Student: How does a binder cover a helical site where greasy side chains lie among charged ones, without stranding a charge away from water? The target is outer dynein arm-docking complex subunit 4 from Aculeata, possibly a single domain of it, and the design is an 81-residue minibinder.

Target sequence: MGTRDIKQSLKMKQKQDRNLQLPEDTEPTAMLALGLREMRIGDVMVAMNCINKALDLEPNDRNALIARSKCNLLLGESQKALQDAENALQHKMRNANMAEAIYCKAEALYYLGDYEMSLVYYYRGMRIRPEYGQFRLGVQKAKDAIKNMLHKESDNMYRT

Starting binder: MKIPIAAILYFVLSYNEEQQKEFEKIAKKKVKKNSDFKKLFNEIEDKHKKARKEAERGSEAPLLAVKDEAADKTEDILEKQ

Computed backbone of the complex, before any changes:
């Protein structure tokens, strides 16, 4: 059971489902494309399954690592998202792909509370793609988090 | 806690004069006992002031270079710890 035709969201409530079983010989690039589609639709667990299958076949696929990092961010698994982004960055890639991986790394670092390194990587991404507003927003939110930490430490010097 | 390095990075990457004044107040208080960070802060502050003067004259490349340098040095320090 659990079949879906590319999607399988609510199989639990109407128990119906979309068939997501792919032929056994589905190529990794097709598997990744399906996972990316499921992620856009919002079915993160199905997307993760597809992306993991693509990575089982090609463990160093940078696009799949970036996709899994995004899925892990959506699931709140920030440490896993960081590792997938760092693995993607170990290999040379085009600036567009590098910016995507840098964004995932900065986001993961932010939610892990490493605001200084998060700010570094948001800034670096902004230098690569200054037109991509998510980097500028990331820089601002990391600055705000650092500002809040500086205020807390200034107050805590004599209170704790 | 990595607050002193964050204060340096916040200062260099801030463009708002209010943020700079708030940062200077907190950062100088926090870095006074760490000679490596104090040295880095003073060096970057001088470069940033000079680069901002050049940005007022239409040359923004020095300002970007100071920010790139601060990001690189911040990463280097954090990785050593």
């Amino acid at each position: 059971m659990g079949t879906r035709d590319i999607k399988q969201s609510l199989k639990m409530k109407q128990k119906q489902d979309r068939n997501l079983q792919l032929p056994e010989d589905t190529e990794p690039t097709a598997m990744l494309a399906l996972g990316l589609r499921e992620m856009r639709i919002g079915d993160v667990m199905v997307a993760m399954n597809c992306i993991n299958k693509a990575l089982d076949l090609e463990p160093n696929d940078r696009n799949a690592l970036i996709a899994r990092s995004k899925c892990n961010l959506l699931l709140g698994e920030s440490q896993k998202a960081l590792q997938d982004a760092e693995n993607a960055l170990q290999h040379k890639m085009r600036n567009a792909n590098m910016a995507e991986a840098i964004y995932c790394k900065a986001e993961a670092l932010y939610y892990l509370g490493d605001y200084e390194m998060s700010l570094v990587y948001y800034y670096r991404g902004m230098r690569i793609r200054p037109e991509y507003g998510q980097f500028r927003l990331g820089v601002q939110k990391a600055k705000d988090a650092i500002k809040n930490m500086l205020h807390k430490e200034s107050d805590n010097m004599y209170r704790t | 806690m990595k607050i002193p390095i964050a204060a340096i990075l916040y200062f260099v990457l801030s463009y708002n004069e209010e943020q700079q004044k708030e940062f200077e107040k907190i950062a100088k208080k926090k870095v006074k006992k760490n000679s490596d960070f104090k040295k880095l802060f003073n060096e970057i502050e001088d470069k940033h002031k000079k680069a901002r003067k050049e940005a007022e004259r239409g040359s923004e490349a020095p300002l970007l270079a100071v920010k790139d340098e601060a990001a690189d040095k911040t990463e280097d320090i954090l990785e050593k710890q």

Tutor: Each trial tests that balance against the current lead, the best design so far, and every swap is in the binder. All structures and outcomes here are computed, with no experimental check.

Student: Does Ile5Ala with Asp72Asn leave binding unchanged?

Tutor: No, predicted binding rises sharply, and this becomes the current lead. Position 5, in helix 1, only grazes target Glu116 either way. In helix 4, position 72 trades its salt bridge to target Arg124 for a hydrogen bond. The binder shifts, bringing its Ala71 against target Val120, but neither swap can be credited alone.

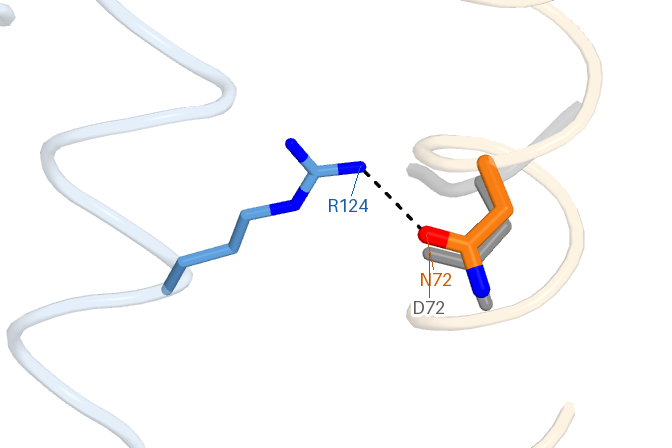
Asp72Asn beside target Arg124, with the old side chain gray, the new one orange and target residues blue. Throughout, dashed lines are the polar contacts of just the one model drawn; the text follows the consensus of the predictions, so the two can differ.

Student: Does Leu13Trp with Asn34Glu make the association less stable?

Tutor: Yes, far less stable in the prediction. Binder Leu13 rests against target Leu119 and Tyr123, while loop residue Asn34 has no lasting contact. The variant cannot be placed reliably, perhaps because tryptophan is too bulky there.

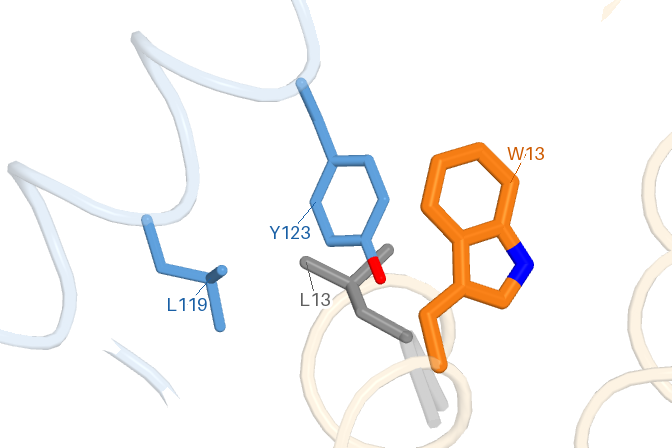
Leu13Trp with target Leu119 and Tyr123.

Student: How does Leu78Asp compare with the current lead in affinity?

Tutor: It is predicted to fall far short. Binder Leu78, in helix 4, lies against target Met117, and with aspartate no convincing complex emerges. A carboxylate probably makes a poor partner for that greasy methionine.

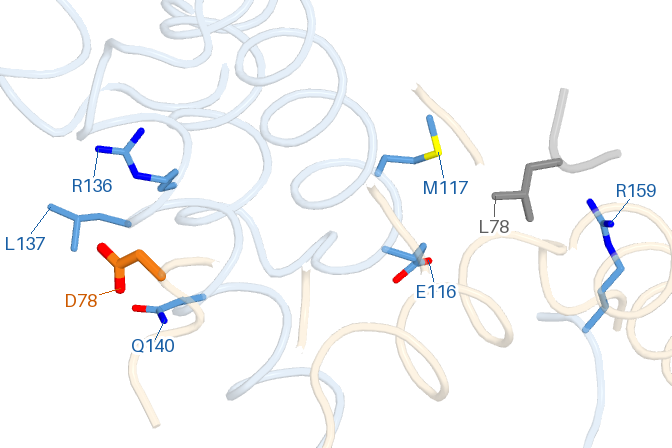
Leu78Asp laid onto the earlier pose, with target Glu116, Met117, Arg136, Leu137, Gln140 and Arg159.

Student: Phe37Asp would impair recognition of the target. True?

Tutor: Not true; predicted recognition holds steady, and the lead stays. Neither residue at this helix 3 position keeps contact with the target. The binder shifts, with gains and losses elsewhere that seem to cancel.

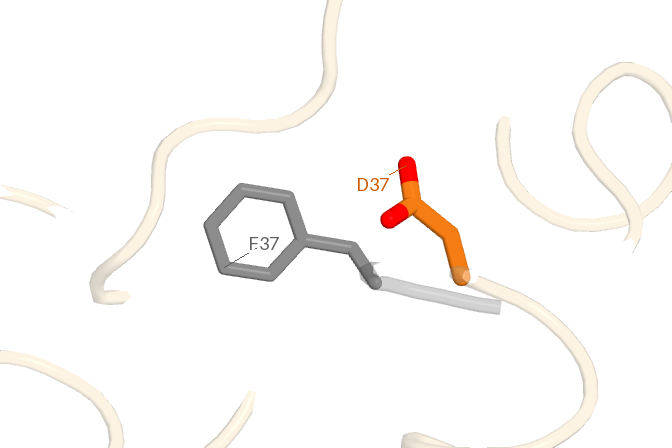
Phe37Asp, with the old binder laid onto the new pose and no target residue close enough to draw.

Student: Does Ala71Ile leave binding unchanged?

Tutor: Yes, modelled binding is about the same, so the swap is not kept. Alanine touches target Val120, and isoleucine also reaches Tyr123. There appears to be room for a larger nonpolar group, but little reward.

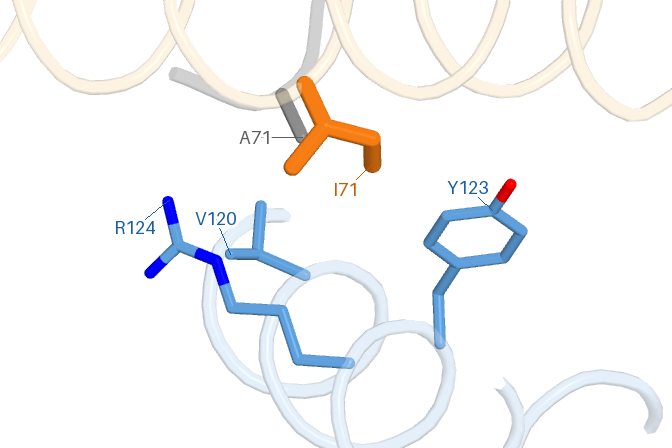
Ala71Ile with target Val120, Tyr123 and Arg124.

Student: Does Lys67Met destabilize the association?

Tutor: Yes, computed stability drops steeply. Binder Lys67, in helix 4, lies against target Tyr123, while the methionine variant has no dependable placement. Methionine offers similar reach without the charge, so the amine may matter.

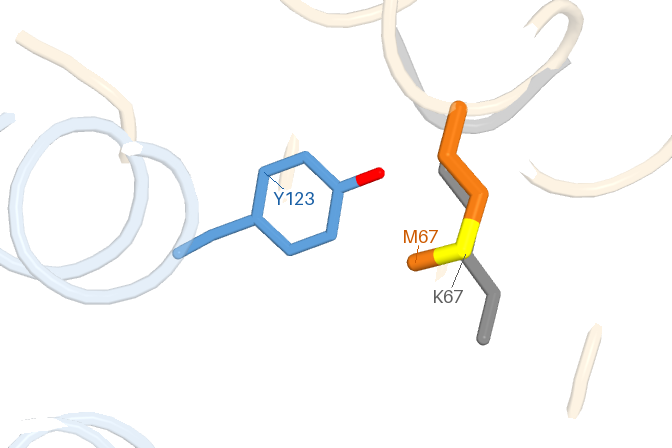
Lys67Met laid onto the earlier pose, with target Tyr123.

Student: How does the affinity of Ala6Asp with Ile77Trp compare?

Tutor: It is expected to fall far below the lead's. Binder Ala6 sits against target Ile146, whereas binder Ile77 has no consistent partner. The variant's position is uncertain. Aspartate may be unwelcome between target Ile146 and acidic Glu116, though the tryptophan could contribute.

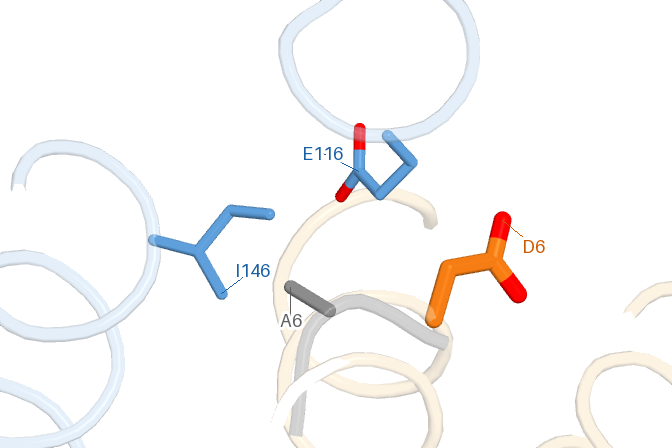
Ala6Asp with target Glu116 and Ile146.

Student: Leu9Lys would impair recognition. True?

Tutor: True, predicted recognition suffers badly. Binder Leu9, in helix 1, contacts target Glu116 and Val120, and lysine yields no trustworthy arrangement. Any attraction to the glutamate probably cannot repay putting a charge against valine.

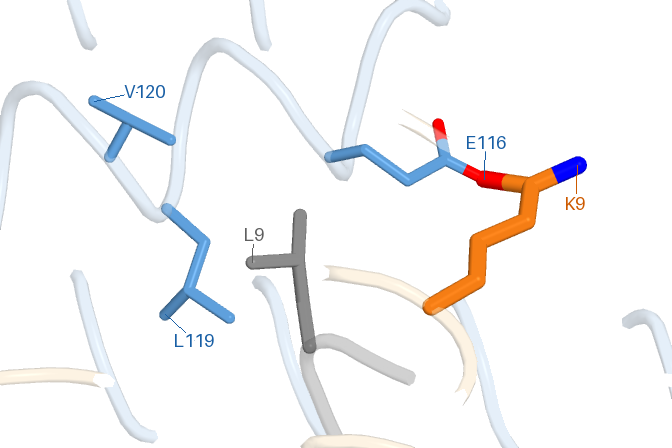
Leu9Lys with target Glu116, Leu119 and Val120.

Student: Does Tyr15Glu leave binding unchanged?

Tutor: No, predicted binding goes up, making this the current lead. The loop tyrosine has no regular contact, while glutamate just reaches target Lys143, and binder Ile3 regains target Leu150. Attraction between opposite charges plausibly helps.

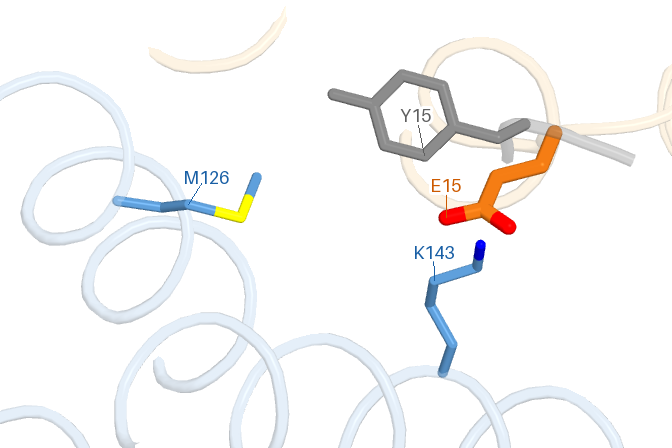
Tyr15Glu with target Met126 and Lys143.

Student: Does Ala71Gln with Asn72Asp make the association less stable?

Tutor: Yes, much less stable, as modelled. In the lead, Ala71 touches target Val120 and Asn72 hydrogen-bonds to target Arg124; the variant finds no clear binding position. Polar glutamine beside valine is the likelier problem, since the starting design accommodates Asp72.

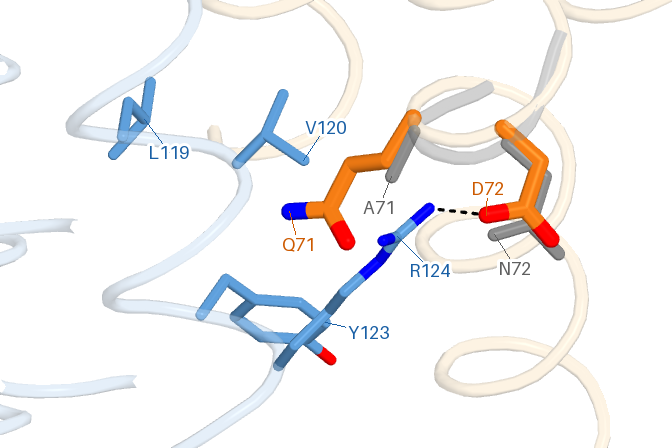
Ala71Gln and Asn72Asp with target Leu119, Val120, Tyr123 and Arg124.

Student: How does Ala7Ser with Glu22Arg compare in affinity?

Tutor: It trails the lead by a wide predicted margin. Position 7 still skims target Leu150, and position 22, in helix 2, still hydrogen-bonds to target His151. However, binder Phe23 loses target Lys147. Arginine may be repelled by that lysine, but the swaps are not separated.

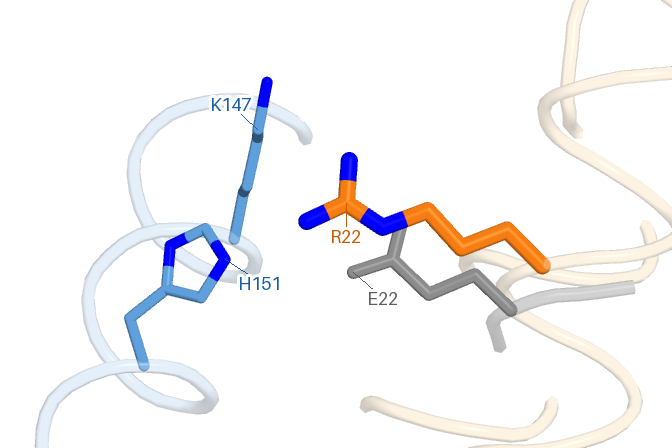
Glu22Arg with target Lys147 and His151.

Student: Tyr10Leu with Asn72Asp would impair recognition. True?

Tutor: Not true; predicted recognition improves, and both swaps enter the current lead. In helix 1, Tyr10 contacts target Lys143, Ile146 and Lys147; leucine keeps the first two and exchanges Lys147 for Leu119. Binder Asp72 restores the salt bridge to target Arg124. As the binder shifts, its Ala6 gains a backbone hydrogen bond to target Glu116. Snugger nonpolar packing, charge pairing or both could explain the gain.

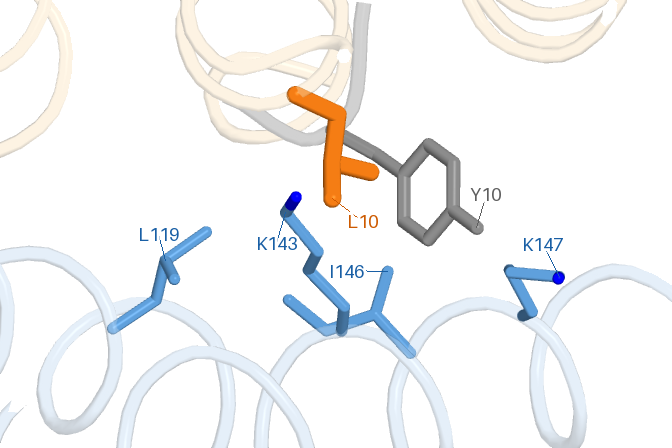
Tyr10Leu with target Leu119, Lys143, Ile146 and Lys147.

Student: Does Leu13Asp leave binding unchanged?

Tutor: No, computed binding falls sharply. Binder Leu13 covers target Leu119 and Tyr123 and makes a backbone hydrogen bond to target Lys143. Aspartate gives no reliable complex, presumably because burying its charge on that patch is costly.

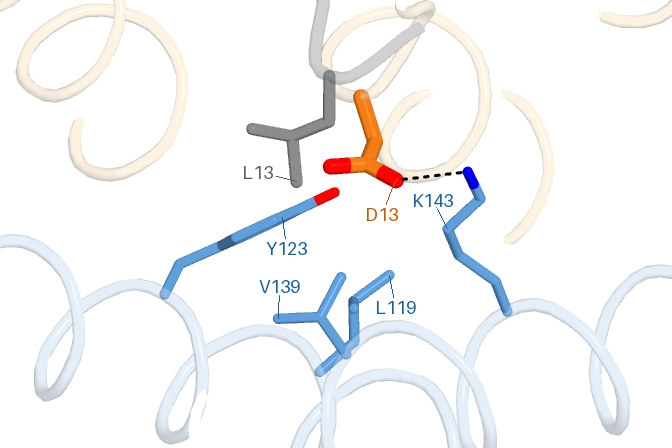
Leu13Asp with target Leu119, Tyr123, Val139 and Lys143.

Student: Does Gln19Ile with Glu75Tyr destabilize the association?

Tutor: Yes, severely, by prediction. Isoleucine cannot make binder Gln19's hydrogen bond to target Lys143 and only brushes target Lys147. Tyrosine at 75 still touches target Met117, Tyr121 and Arg124, but loses the hydrogen bond to Tyr121 and the salt bridge to Arg124. The binder shifts, and its Glu15 and Glu22 lose salt bridges too. Packing apparently cannot replace these polar links.

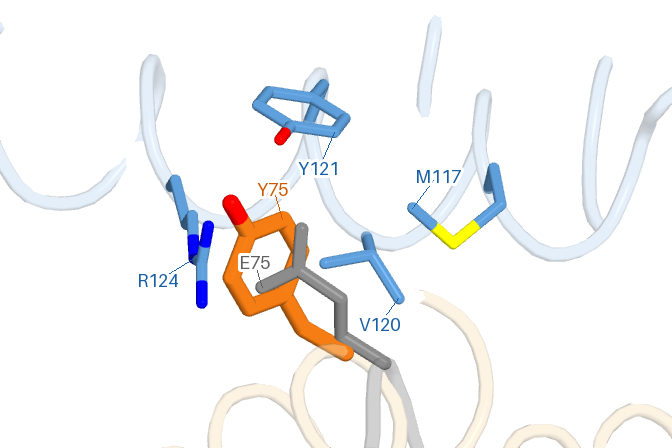
Glu75Tyr with target Met117, Val120, Tyr121 and Arg124.

Student: How does Lys29Thr with Lys67Leu compare in affinity?

Tutor: Its predicted affinity falls far short. Position 29, in helix 2, has no lasting contact either way. Leucine at 67 still meets target Tyr123, but the binder moves and its Leu9 and Leu10 lose target Leu119. As with methionine, a nonpolar side chain seems insufficient at 67, though the contacts don't show why.

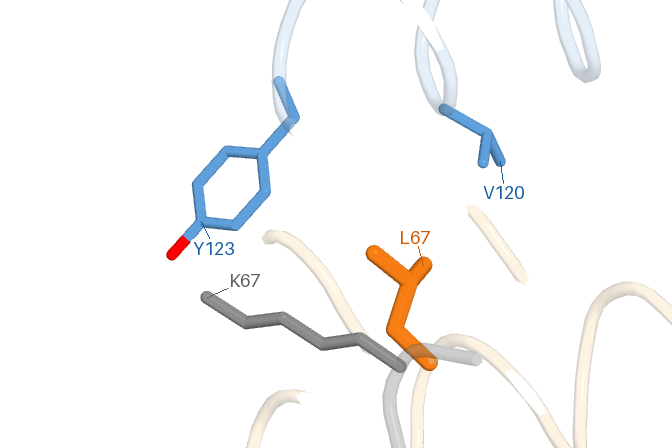
Lys67Leu with target Val120 and Tyr123, the old binder laid onto the new pose.

Student: Leu13Met with Leu64Asn would impair recognition. True?

Tutor: Not true; modelled recognition stays about level, and the lead stands. Methionine keeps leucine's contacts and adds packing against target Lys143, suggesting that a flexible nonpolar chain fits where tryptophan and aspartate may not. In helix 4, Asn64 still lies against target Arg127 and adds a backbone hydrogen bond to target Tyr123, while a shift exchanges contacts elsewhere.

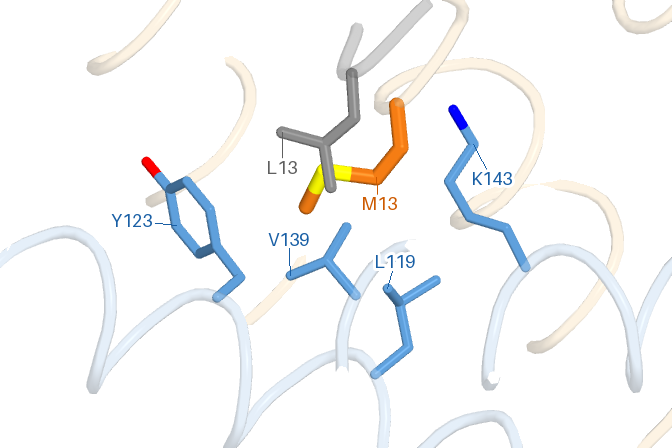
Leu13Met with target Leu119, Tyr123, Val139 and Lys143.

Student: Does Asp36Glu leave binding unchanged?

Tutor: Yes, predicted binding is essentially unchanged, and the swap is not kept. This helix 3 position retains its charge and has no steady partner on the target in either form.

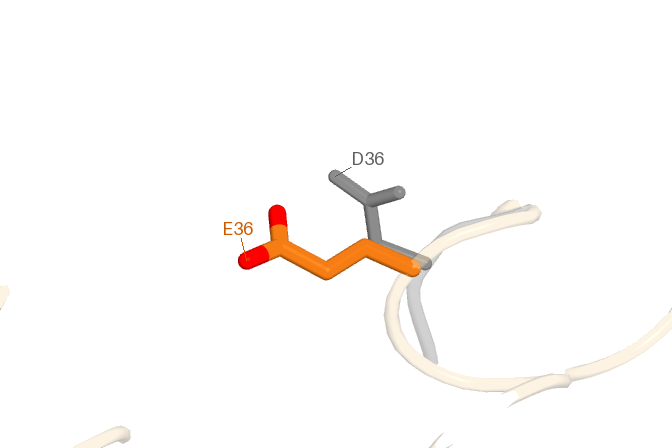
Asp36Glu, with no target residue close enough to draw.

Student: Which design ranks best overall?

Tutor: The one carrying Ile5Ala, Tyr10Leu and Tyr15Glu, with position 72 back at aspartate. It is predicted to bind far better than the start, with a confidently modelled interface.

Final binder: MKIPAAAILLFVLSENEEQQKEFEKIAKKKVKKNSDFKKLFNEIEDKHKKARKEAERGSEAPLLAVKDEAADKTEDILEKQ

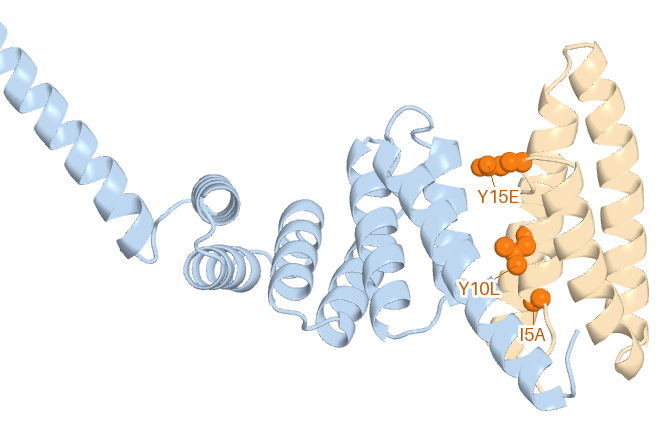
The whole final complex, with the target pale blue, the binder pale orange and side chains that differ from the start as orange spheres.

Student: So what does this target want from a binder?

Tutor: The predictions favor a nonpolar center of moderate-sized side chains. Binder Leu9, Leu10 and Leu13 cover target Leu119, Val120, Tyr123 and Ile146, with methionine tolerated at 13, and binder Leu78 covers target Met117. Alanine suits position 6, alanine or isoleucine suits 71, and lysine is preferred at 67, against target Tyr123.

Around that center, they favor acids facing the target's bases: binder Glu15 to target Lys143, Glu22 to Lys147, Asp68 to Arg127, and Asp72 and Glu75 to Arg124. Hydrogen bonds from binder Gln19 to target Lys143 and binder Glu75 to target Tyr121 complete the rim.

They argue against lysine at 9, aspartate at 13 or 78, and nonpolar replacements at 67. Paired swaps also cast suspicion on tryptophan at 13, aspartate at 6, glutamine at 71, arginine at 22 and the loss of polar links at 19 and 75.